# Designing a minibinder for an acidic surface of a RidA family protein

A surface crowded with glutamates poses an awkward chemical problem. Carboxylates are comfortable in water, and a binder that covers them has to make up for the water they lose, while also fitting the small nonpolar patches between them. The target here, a RidA family protein from Chloroflexota, presents such a surface, mostly on helices. The binder is a 64-residue helical minibinder. All structures and outcomes described here are computational predictions, with no assay behind them.

Target sequence: MARKVLHIPGKWHGGQPIPPATKTGPLVTSGGVMGLNPDTNEVPEDIAEQAKWAFEHVRRIMAAAGGTTDDIAHMNVFVKSRDARPIINEEWVAMFPDEESRPTRHTIQNDNLAGNMQLQLQFTAYVA

Starting binder sequence: MSEEDRELDKKFVAQALERRPVRYKLAALRKAGSKDQAAIAGLEAKLALFDAFEDAYQERFRDQ

In silico complex, binder last:
């Protein structure tokens, strides 16, 4: 199976040679998905805006893969501070409202998130 | 999963979904540089009440 880059709007990873996501057969793997505003190519200062954009990018990656967010199996959530958890949970349950089909999640504090990032998402999905 | 745990999750989801548009509205007012201090304070107070309720419900979760 050939690995293909999944393209979404925005200048991802500041010129580093890292795509936002790939699809290898049915396997979708994201890189670090931060709250980039693709119209400005900046991460906004406001954490609620960052969370809104980050989850929108998840939707866009899944659409580019030919699936939906229902195909997501697992998400890691990196936060600069655990104070972000209520804001993350708002986006999380908006995307995954059904407890019986909600993906697994691991929330990890990472003080070393670059720039003004307050959160970064990473997920895997299976799209048959 | 017990029926009690399922009902608690539904309440958590309902409160999170109610809180989300309040947070978006506050973010938009701040980004626009709104001078309506009463509107901002009202939204902040509402979010603070939701945060207190979420802390109570998070006692039931073990994601860290």
């Amino acid at each position: 199976m050939a690995r293909k880059v999944l393209h979404i709007p925005g200048k991802w990873h500041g010129g580093q040679p890292i795509p936002p996501a790939t699809k290898t057969g049915p396997l979708v793997t994201s890189g670090g998905v931060m709250g980039l505003n693709p119209d400005t190519n900046e991460v906004p200062e406001d954490i609620a805006e960052q969370a809104k954009w980050a989850f929108e990018h998840v939707r866009r990656i899944m659409a580019a893969a030919g699936g939906t967010t229902d195909d997501i199996a697992h998400m890691n959530v990196f936060v600069k501070s655990r104070d972000a958890r209520p804001i993350i949970n708002e986006e999380w349950v908006a995307m995954f409202p059904d407890e019986e089909s909600r993906p697994t999640r691991h929330t990890i504090q990472n003080d070393n998130l670059a720039g003004n990032m307050q959160l970064q998402l990473q997920f895997t999905a299976y799209v048959a | 999963m017990s029926e009690e745990d399922r009902e608690l999750d539904k309440k958590f989801v309902a409160q999170a979904l109610e809180r989300r548009p309040v947070r978006y509205k506050l973010a938009a007012l701040r980004k626009a540089g709104s001078k309506d201090q009463a509107a901002i304070a009202g939204l902040e107070a509402k979010l603070a009440l939701f945060d207190a309720f979420e802390d109570a419900y998070q006692e039931r979760f073990r994601d860290q």

In the starting model, the binder lays its first helix across the site. Its Arg19 and Arg23 form salt bridges with the target's Glu90, its Arg20 and Tyr24 meet Glu91, and its Lys31 pairs with Glu49. The N-terminal end of the helix lies beside a target loop bearing Glu99. Each variant is made from the running best and compared with it.

Variant 1. With A16L and A27M, predicted binding improves. Both positions are on the binder's first helix. Ala16 rested against only the target's Glu90, whereas Leu16 also reaches Asn89 and Val93. Ala27 hardly reached the target, whereas Met27 lies against its Ala48 and Glu49. The larger nonpolar side chains probably fill space that the alanines left open, although binder Phe12 loses its packing against Asn89 and Val93. The credit cannot be divided between the substitutions, and both are carried forward.

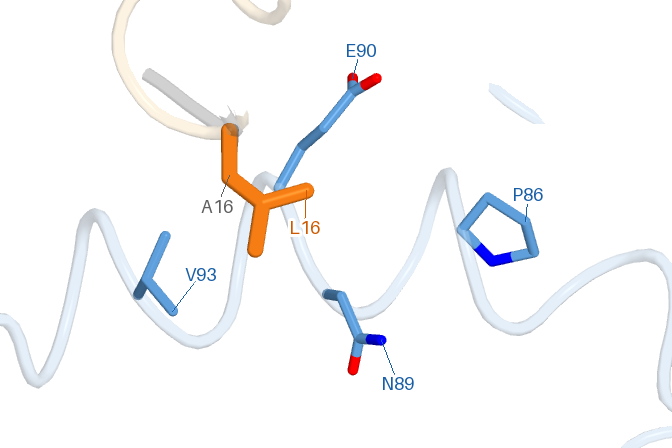
A16L beside target Pro86, Asn89, Glu90 and Val93, with the old side chain in gray, the new one in orange and target residues in blue. Here and below, any dashes link polar atoms that lie close in one sampled model; the description keeps to bonds found in a majority of the models.

Variant 2. Carrying M27K, the modeled complex appears far less stable than the running best. Lys27 keeps the contact with target Ala48 and gains a salt bridge to Asp46, but gives up Glu49. Nearby, binder Arg23, Tyr24 and Lys31 lose their packing against target Ala48, Glu91 and Glu49, respectively. The new charge pair seems poor compensation for a looser fit along this stretch of helix, and Met27 stays.

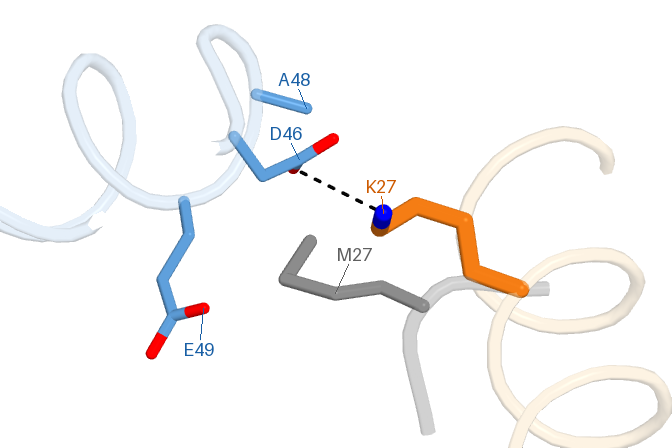
M27K with target Asp46, Ala48 and Glu49.

Variant 3. When R20Y is modeled, the complex is greatly destabilized. Binder Arg20, in the middle of the first helix, lies across target Glu90, Glu91 and Ala94 and forms a salt bridge with Glu91, despite sitting near the target's own Arg59. The tyrosine variant cannot be placed reliably on the target, so its contacts are unknown. A rigid, neutral ring presumably cannot replace a flexible side chain that ends in a positive charge.

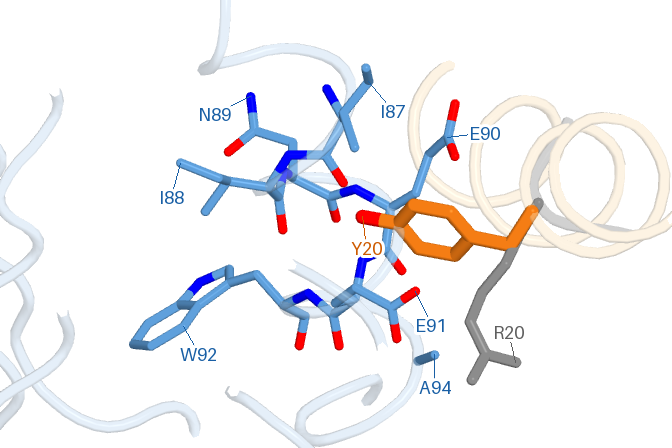
R20Y laid onto the running best's pose, with target residues including Glu90, Glu91 and Ala94.

Variant 4. With E54V, computed binding weakens. Glu54 sits on the binder's second helix and, in the running best, leans against target Pro86. The shorter valine makes no lasting contact with the target. Losing that support may explain the result, and valine's branching close to the backbone also tends to suit a helix less well.

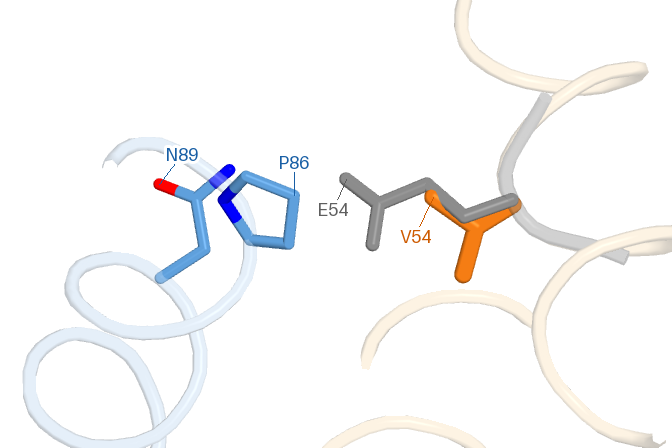
E54V with target Pro86 and Asn89.

Variant 5. Carrying L16M and R20M, the predicted complex appears much less stable than the running best. The pair replaces the leucine that covers target Asn89, Glu90 and Val93 and the arginine that pairs with Glu91, and no dependable binding arrangement emerges. Methionine has length but no charge, so the missing salt bridge is a reasonable suspect, as it was for R20Y. Neither substitution's share is isolated, however.

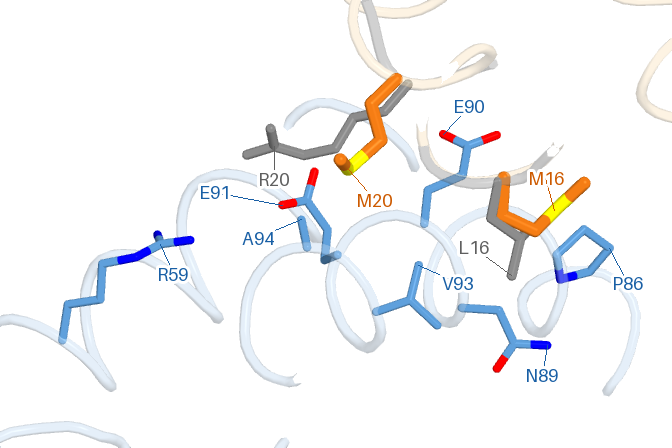
L16M and R20M overlaid on the running best's pose, near target Arg59, Asn89, Glu90, Glu91 and Val93.

Variant 6. When R6Y is modeled, the stability of the complex is essentially unaffected. Arg6, near the binder's N-terminus, paired with target Glu100 in the starting design but has no persistent partner in the running best. Tyr6 settles against target Glu99 with no evident benefit, perhaps because a contact at the rim of the site contributes little. The substitution is not kept.

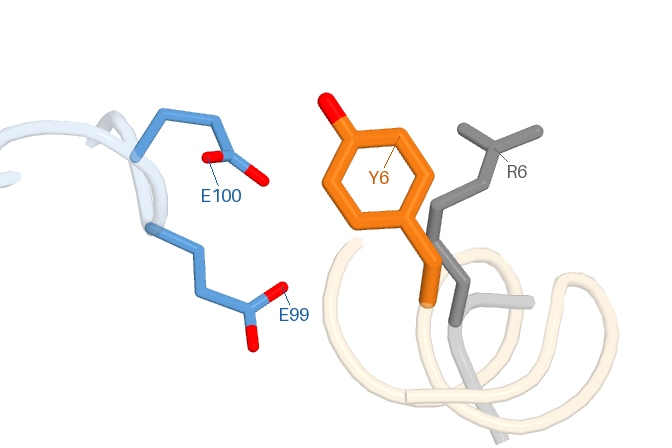
R6Y with target Glu99 and Glu100.

Variant 7. With M27R, binding is predicted to weaken. Where methionine fitted against target Ala48 and Glu49, arginine only grazes them, along with Asp46 and Lys52. Binder Leu16 also loses its packing against target Glu90, as does binder Lys31 against Glu49. Both lysine and arginine have now fared worse than methionine, suggesting that position 27 needs a close fit more than a positive charge, even with acids nearby.

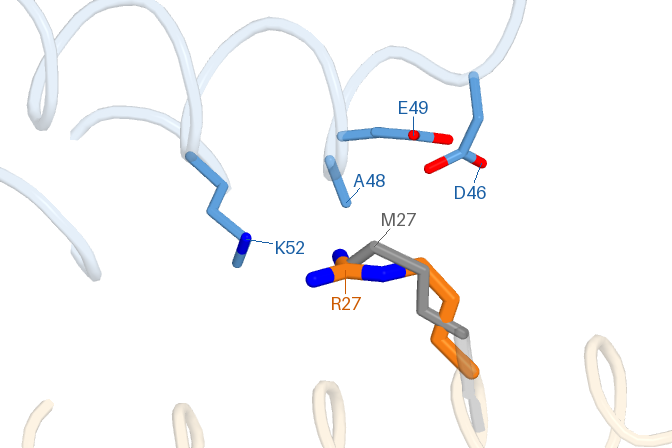
M27R with target Asp46, Ala48, Glu49 and Lys52.

Variant 8. Carrying D9K, the modeled complex appears more stable than the running best. Asp9, early in the binder's first helix, held a negative charge close to the target's Glu99. Lys9 lies along that glutamate and forms a salt bridge with it. Turning repulsion into attraction is the likely source of the gain, and it apparently outweighs a lost contact between binder Val13 and target Val93. D9K joins A16L and A27M in the running best.

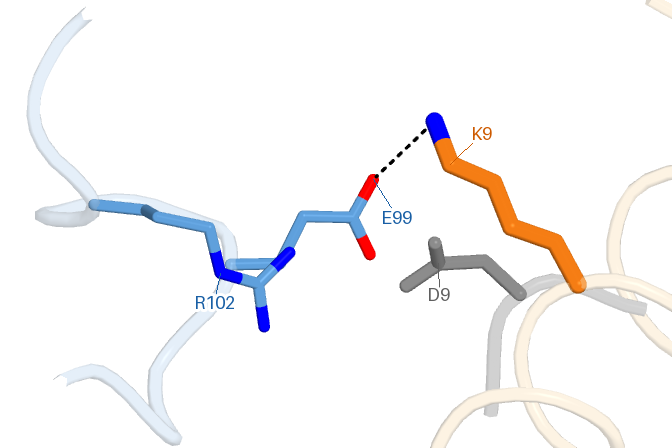
D9K with target Glu99 and Arg102.

Variant 9. When R19M is modeled, the complex is destabilized. Binder Arg19 donates a hydrogen bond to the backbone of target Pro86 while lying against Glu90 and pairing with its charge. Arginine can do both because its guanidinium group carries several hydrogen bond donors. Methionine has none in its side chain and only brushes Glu90, which plausibly accounts for the decline.

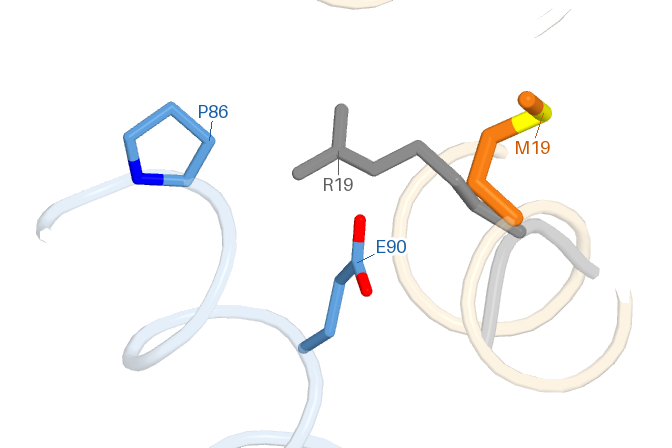
R19M with target Pro86 and Glu90.

Variant 10. With R23M, predicted binding weakens sharply. Binder Arg23, one turn beyond Arg19, nestles against target Ala48, Ile87 and Glu90 and forms a salt bridge with the last. Met23 still touches Ala48 and Glu90 but loses Ile87 and the salt bridge, and Arg19 loses its hydrogen bond to the target backbone. New contacts from binder Val13, Asp51 and Glu54 to target Val93, Pro86 and Asn89, respectively, do not compensate. Arg23 may therefore help position its neighbor as well as hold the target.

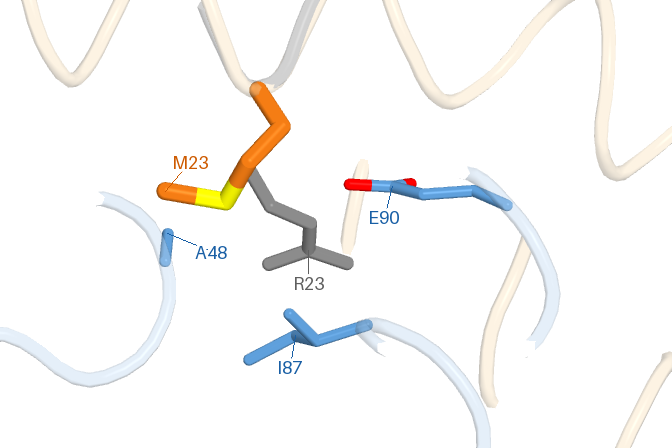
R23M with target Ala48, Ile87 and Glu90.

Variant 11. Carrying L17A and R19H, the computed complex appears far less stable than the running best. Trimming binder Leu17 to alanine removes its hydrophobic contact with target Val93. His19, shorter than arginine and usually neutral, scarcely reaches target Glu90 and makes no hydrogen bond to Pro86. On the binder's second helix, Asp51 picks up target Pro86 and Glu54 bonds to Asn89, but the losses on the first helix seem to dominate. This variant alone cannot say which loss costs more.

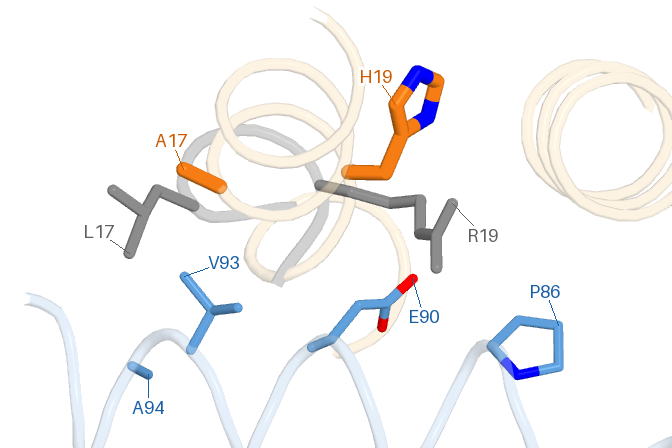
L17A and R19H with target Pro86, Glu90, Val93 and Ala94.

Variant 12. When L16G and R23I are modeled together, the complex is severely destabilized. The binder finds no trustworthy position on the target, so any explanation rests on what was removed. Glycine has no side chain to cover target Asn89, Glu90 and Val93, and it tends to loosen helices. Isoleucine cannot reproduce Arg23's salt bridge to Glu90. Either change, or both, could be responsible.

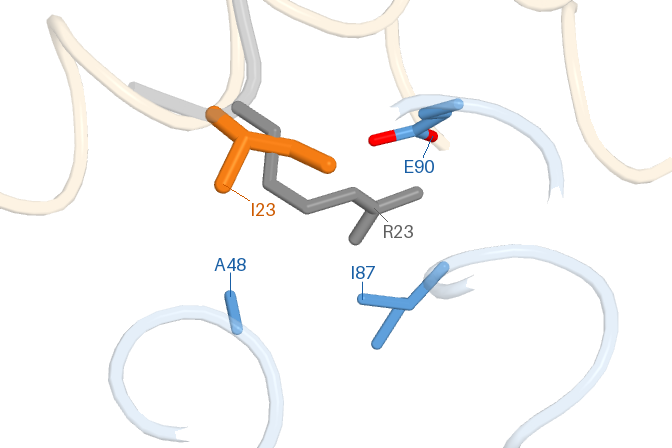
R23I superimposed on the running best's pose, with target Ala48, Ile87 and Glu90.

Variant 13. With L16S and R19M, expected binding falls steeply. Small, polar Ser16 keeps only target Val93 from leucine's footprint, and Met19 again skims Glu90. Binder Lys9 also loses its salt bridge to target Glu99, while binder Phe12, Val13 and Phe50 gain contacts with target Asn89, Val93 and Glu90, respectively. Because R19M alone was less damaging, the comparison suggests that leucine's bulk at position 16 matters, at least once Arg19 is gone.

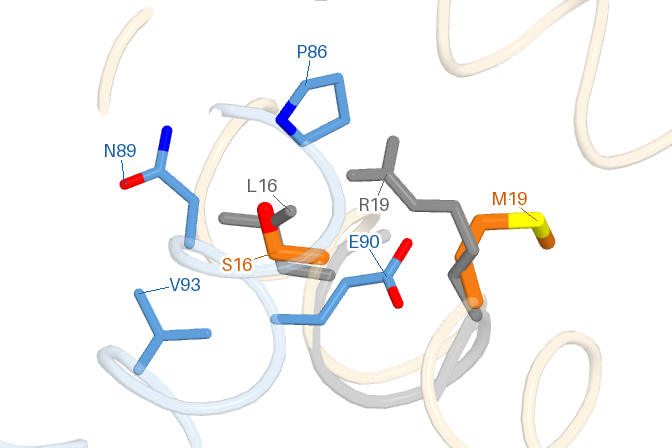
L16S and R19M with target Pro86, Asn89, Glu90 and Val93.

Variant 14. Carrying R19H alone, the predicted complex appears less stable than the running best. Histidine loses the salt bridge to target Glu90 and the hydrogen bond to Pro86, as methionine did, and a new hydrogen bond from binder Glu54 to target Asn89 does not make up for them. The decline is smaller than in variant 11, implying that L17A added to the damage there, probably by removing the contact with target Val93.

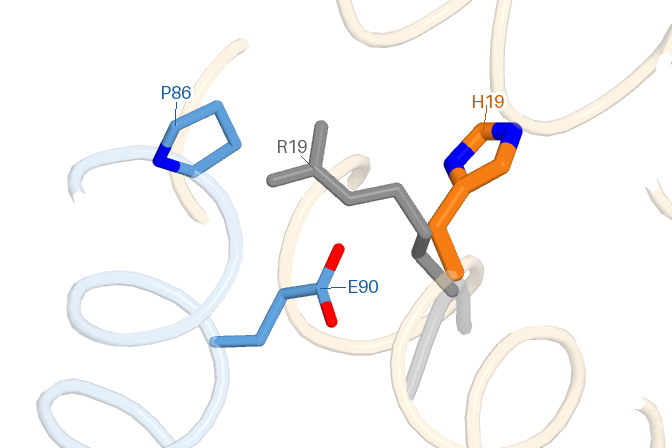
R19H with target Pro86 and Glu90.

Variant 15. When R23K is modeled, the complex is strongly destabilized. Lysine preserves the positive charge, yet the binder can no longer be placed with any certainty, leaving no new contacts to inspect. Taken with R23M, this suggests that neither charge nor a long nonpolar chain is enough at position 23. Arginine's reach and flat guanidinium group may be what lets it fit against target Ala48 and Ile87 while pairing with Glu90.

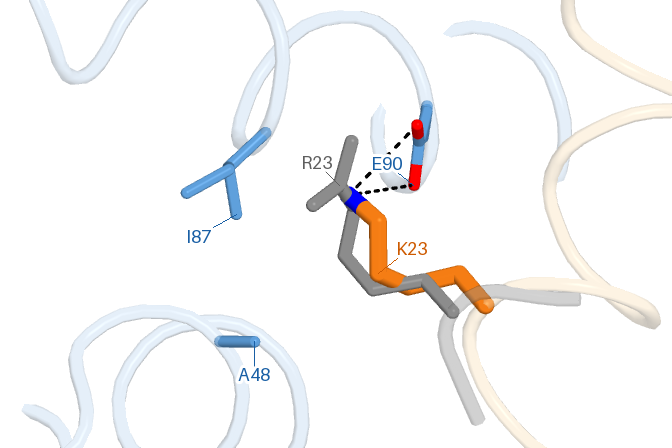
R23K laid onto the running best's pose, with target Ala48, Ile87 and Glu90.

Variant 16. With R19M and L47H, computed binding weakens greatly. Met19 once more makes only glancing contact with target Glu90. On the binder's second helix, Leu47 had no regular contact with the target, and His47 now forms a hydrogen bond to Glu90. Even so, the pair fares worse than R19M alone, which the contacts do not explain. One possibility is that Leu47 helps hold the binder's own helices together.

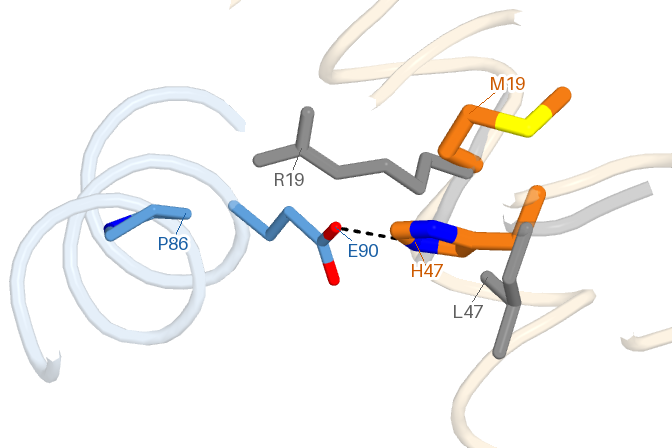
R19M and L47H with target Pro86 and Glu90.

Variant 17. Carrying F12Y, the modeled complex appears more stable than the running best. Phe12, on the binder's first helix, only grazed target Asn89. Tyrosine keeps the ring, adds a hydroxyl group and forms a hydrogen bond with that asparagine. This bond is the likeliest reason for the gain, although binder Met27 also acquires a contact with target Lys52. F12Y is kept.

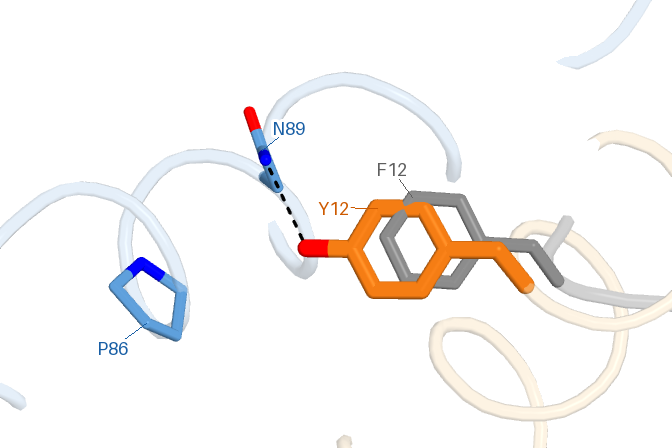
F12Y with target Pro86 and Asn89.

The best design overall is variant 17, which combines D9K, F12Y, A16L and A27M. It is predicted to bind far better than the starting design, and its interface is modeled with confidence.

Final binder sequence: MSEEDRELKKKYVAQLLERRPVRYKLMALRKAGSKDQAAIAGLEAKLALFDAFEDAYQERFRDQ

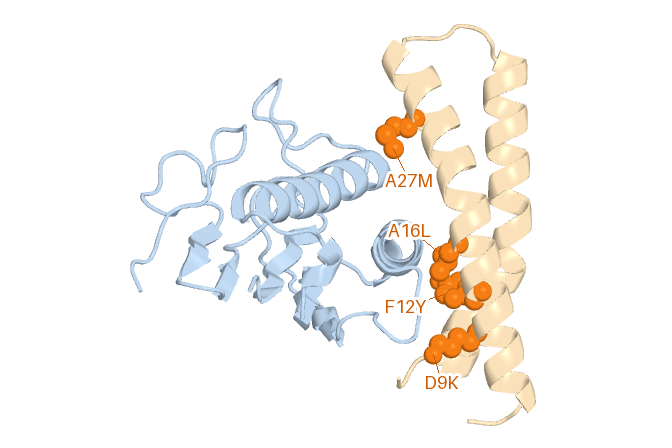
The whole final complex, with the target in pale blue, the binder in pale orange and the side chains that differ from the start as orange spheres.

For this target, the predictions favor a helix that presents arginines at binder positions 19, 20 and 23 to the target's Glu90 and Glu91. Every variant that replaces one of them fares worse. The single substitutions at 20 and 23 cost more than those at 19, and even lysine does not serve at 23.

Around that charged center, the models favor sizable nonpolar side chains: binder Leu16 and Leu17 near target Val93, and binder Met27 against target Ala48, Glu49 and Lys52. Toward the binder's N-terminus, they prefer a tyrosine at 12 to hydrogen bond with target Asn89 and a lysine at 9 to pair with target Glu99. The second helix lends support through Glu54, which rests on target Pro86. Binder Tyr24, Lys31 and Gln58 make polar contacts with target Glu91, Glu49 and Arg85, respectively, although no variant tests their importance.

The predictions argue against leaving an acid at binder position 9, putting a positive charge at 27, shrinking the leucines at 16 and 17, or using valine at 54 and probably histidine at 47. They favor a new salt bridge or hydrogen bond where it comes with the central arginines and the close packing around them intact.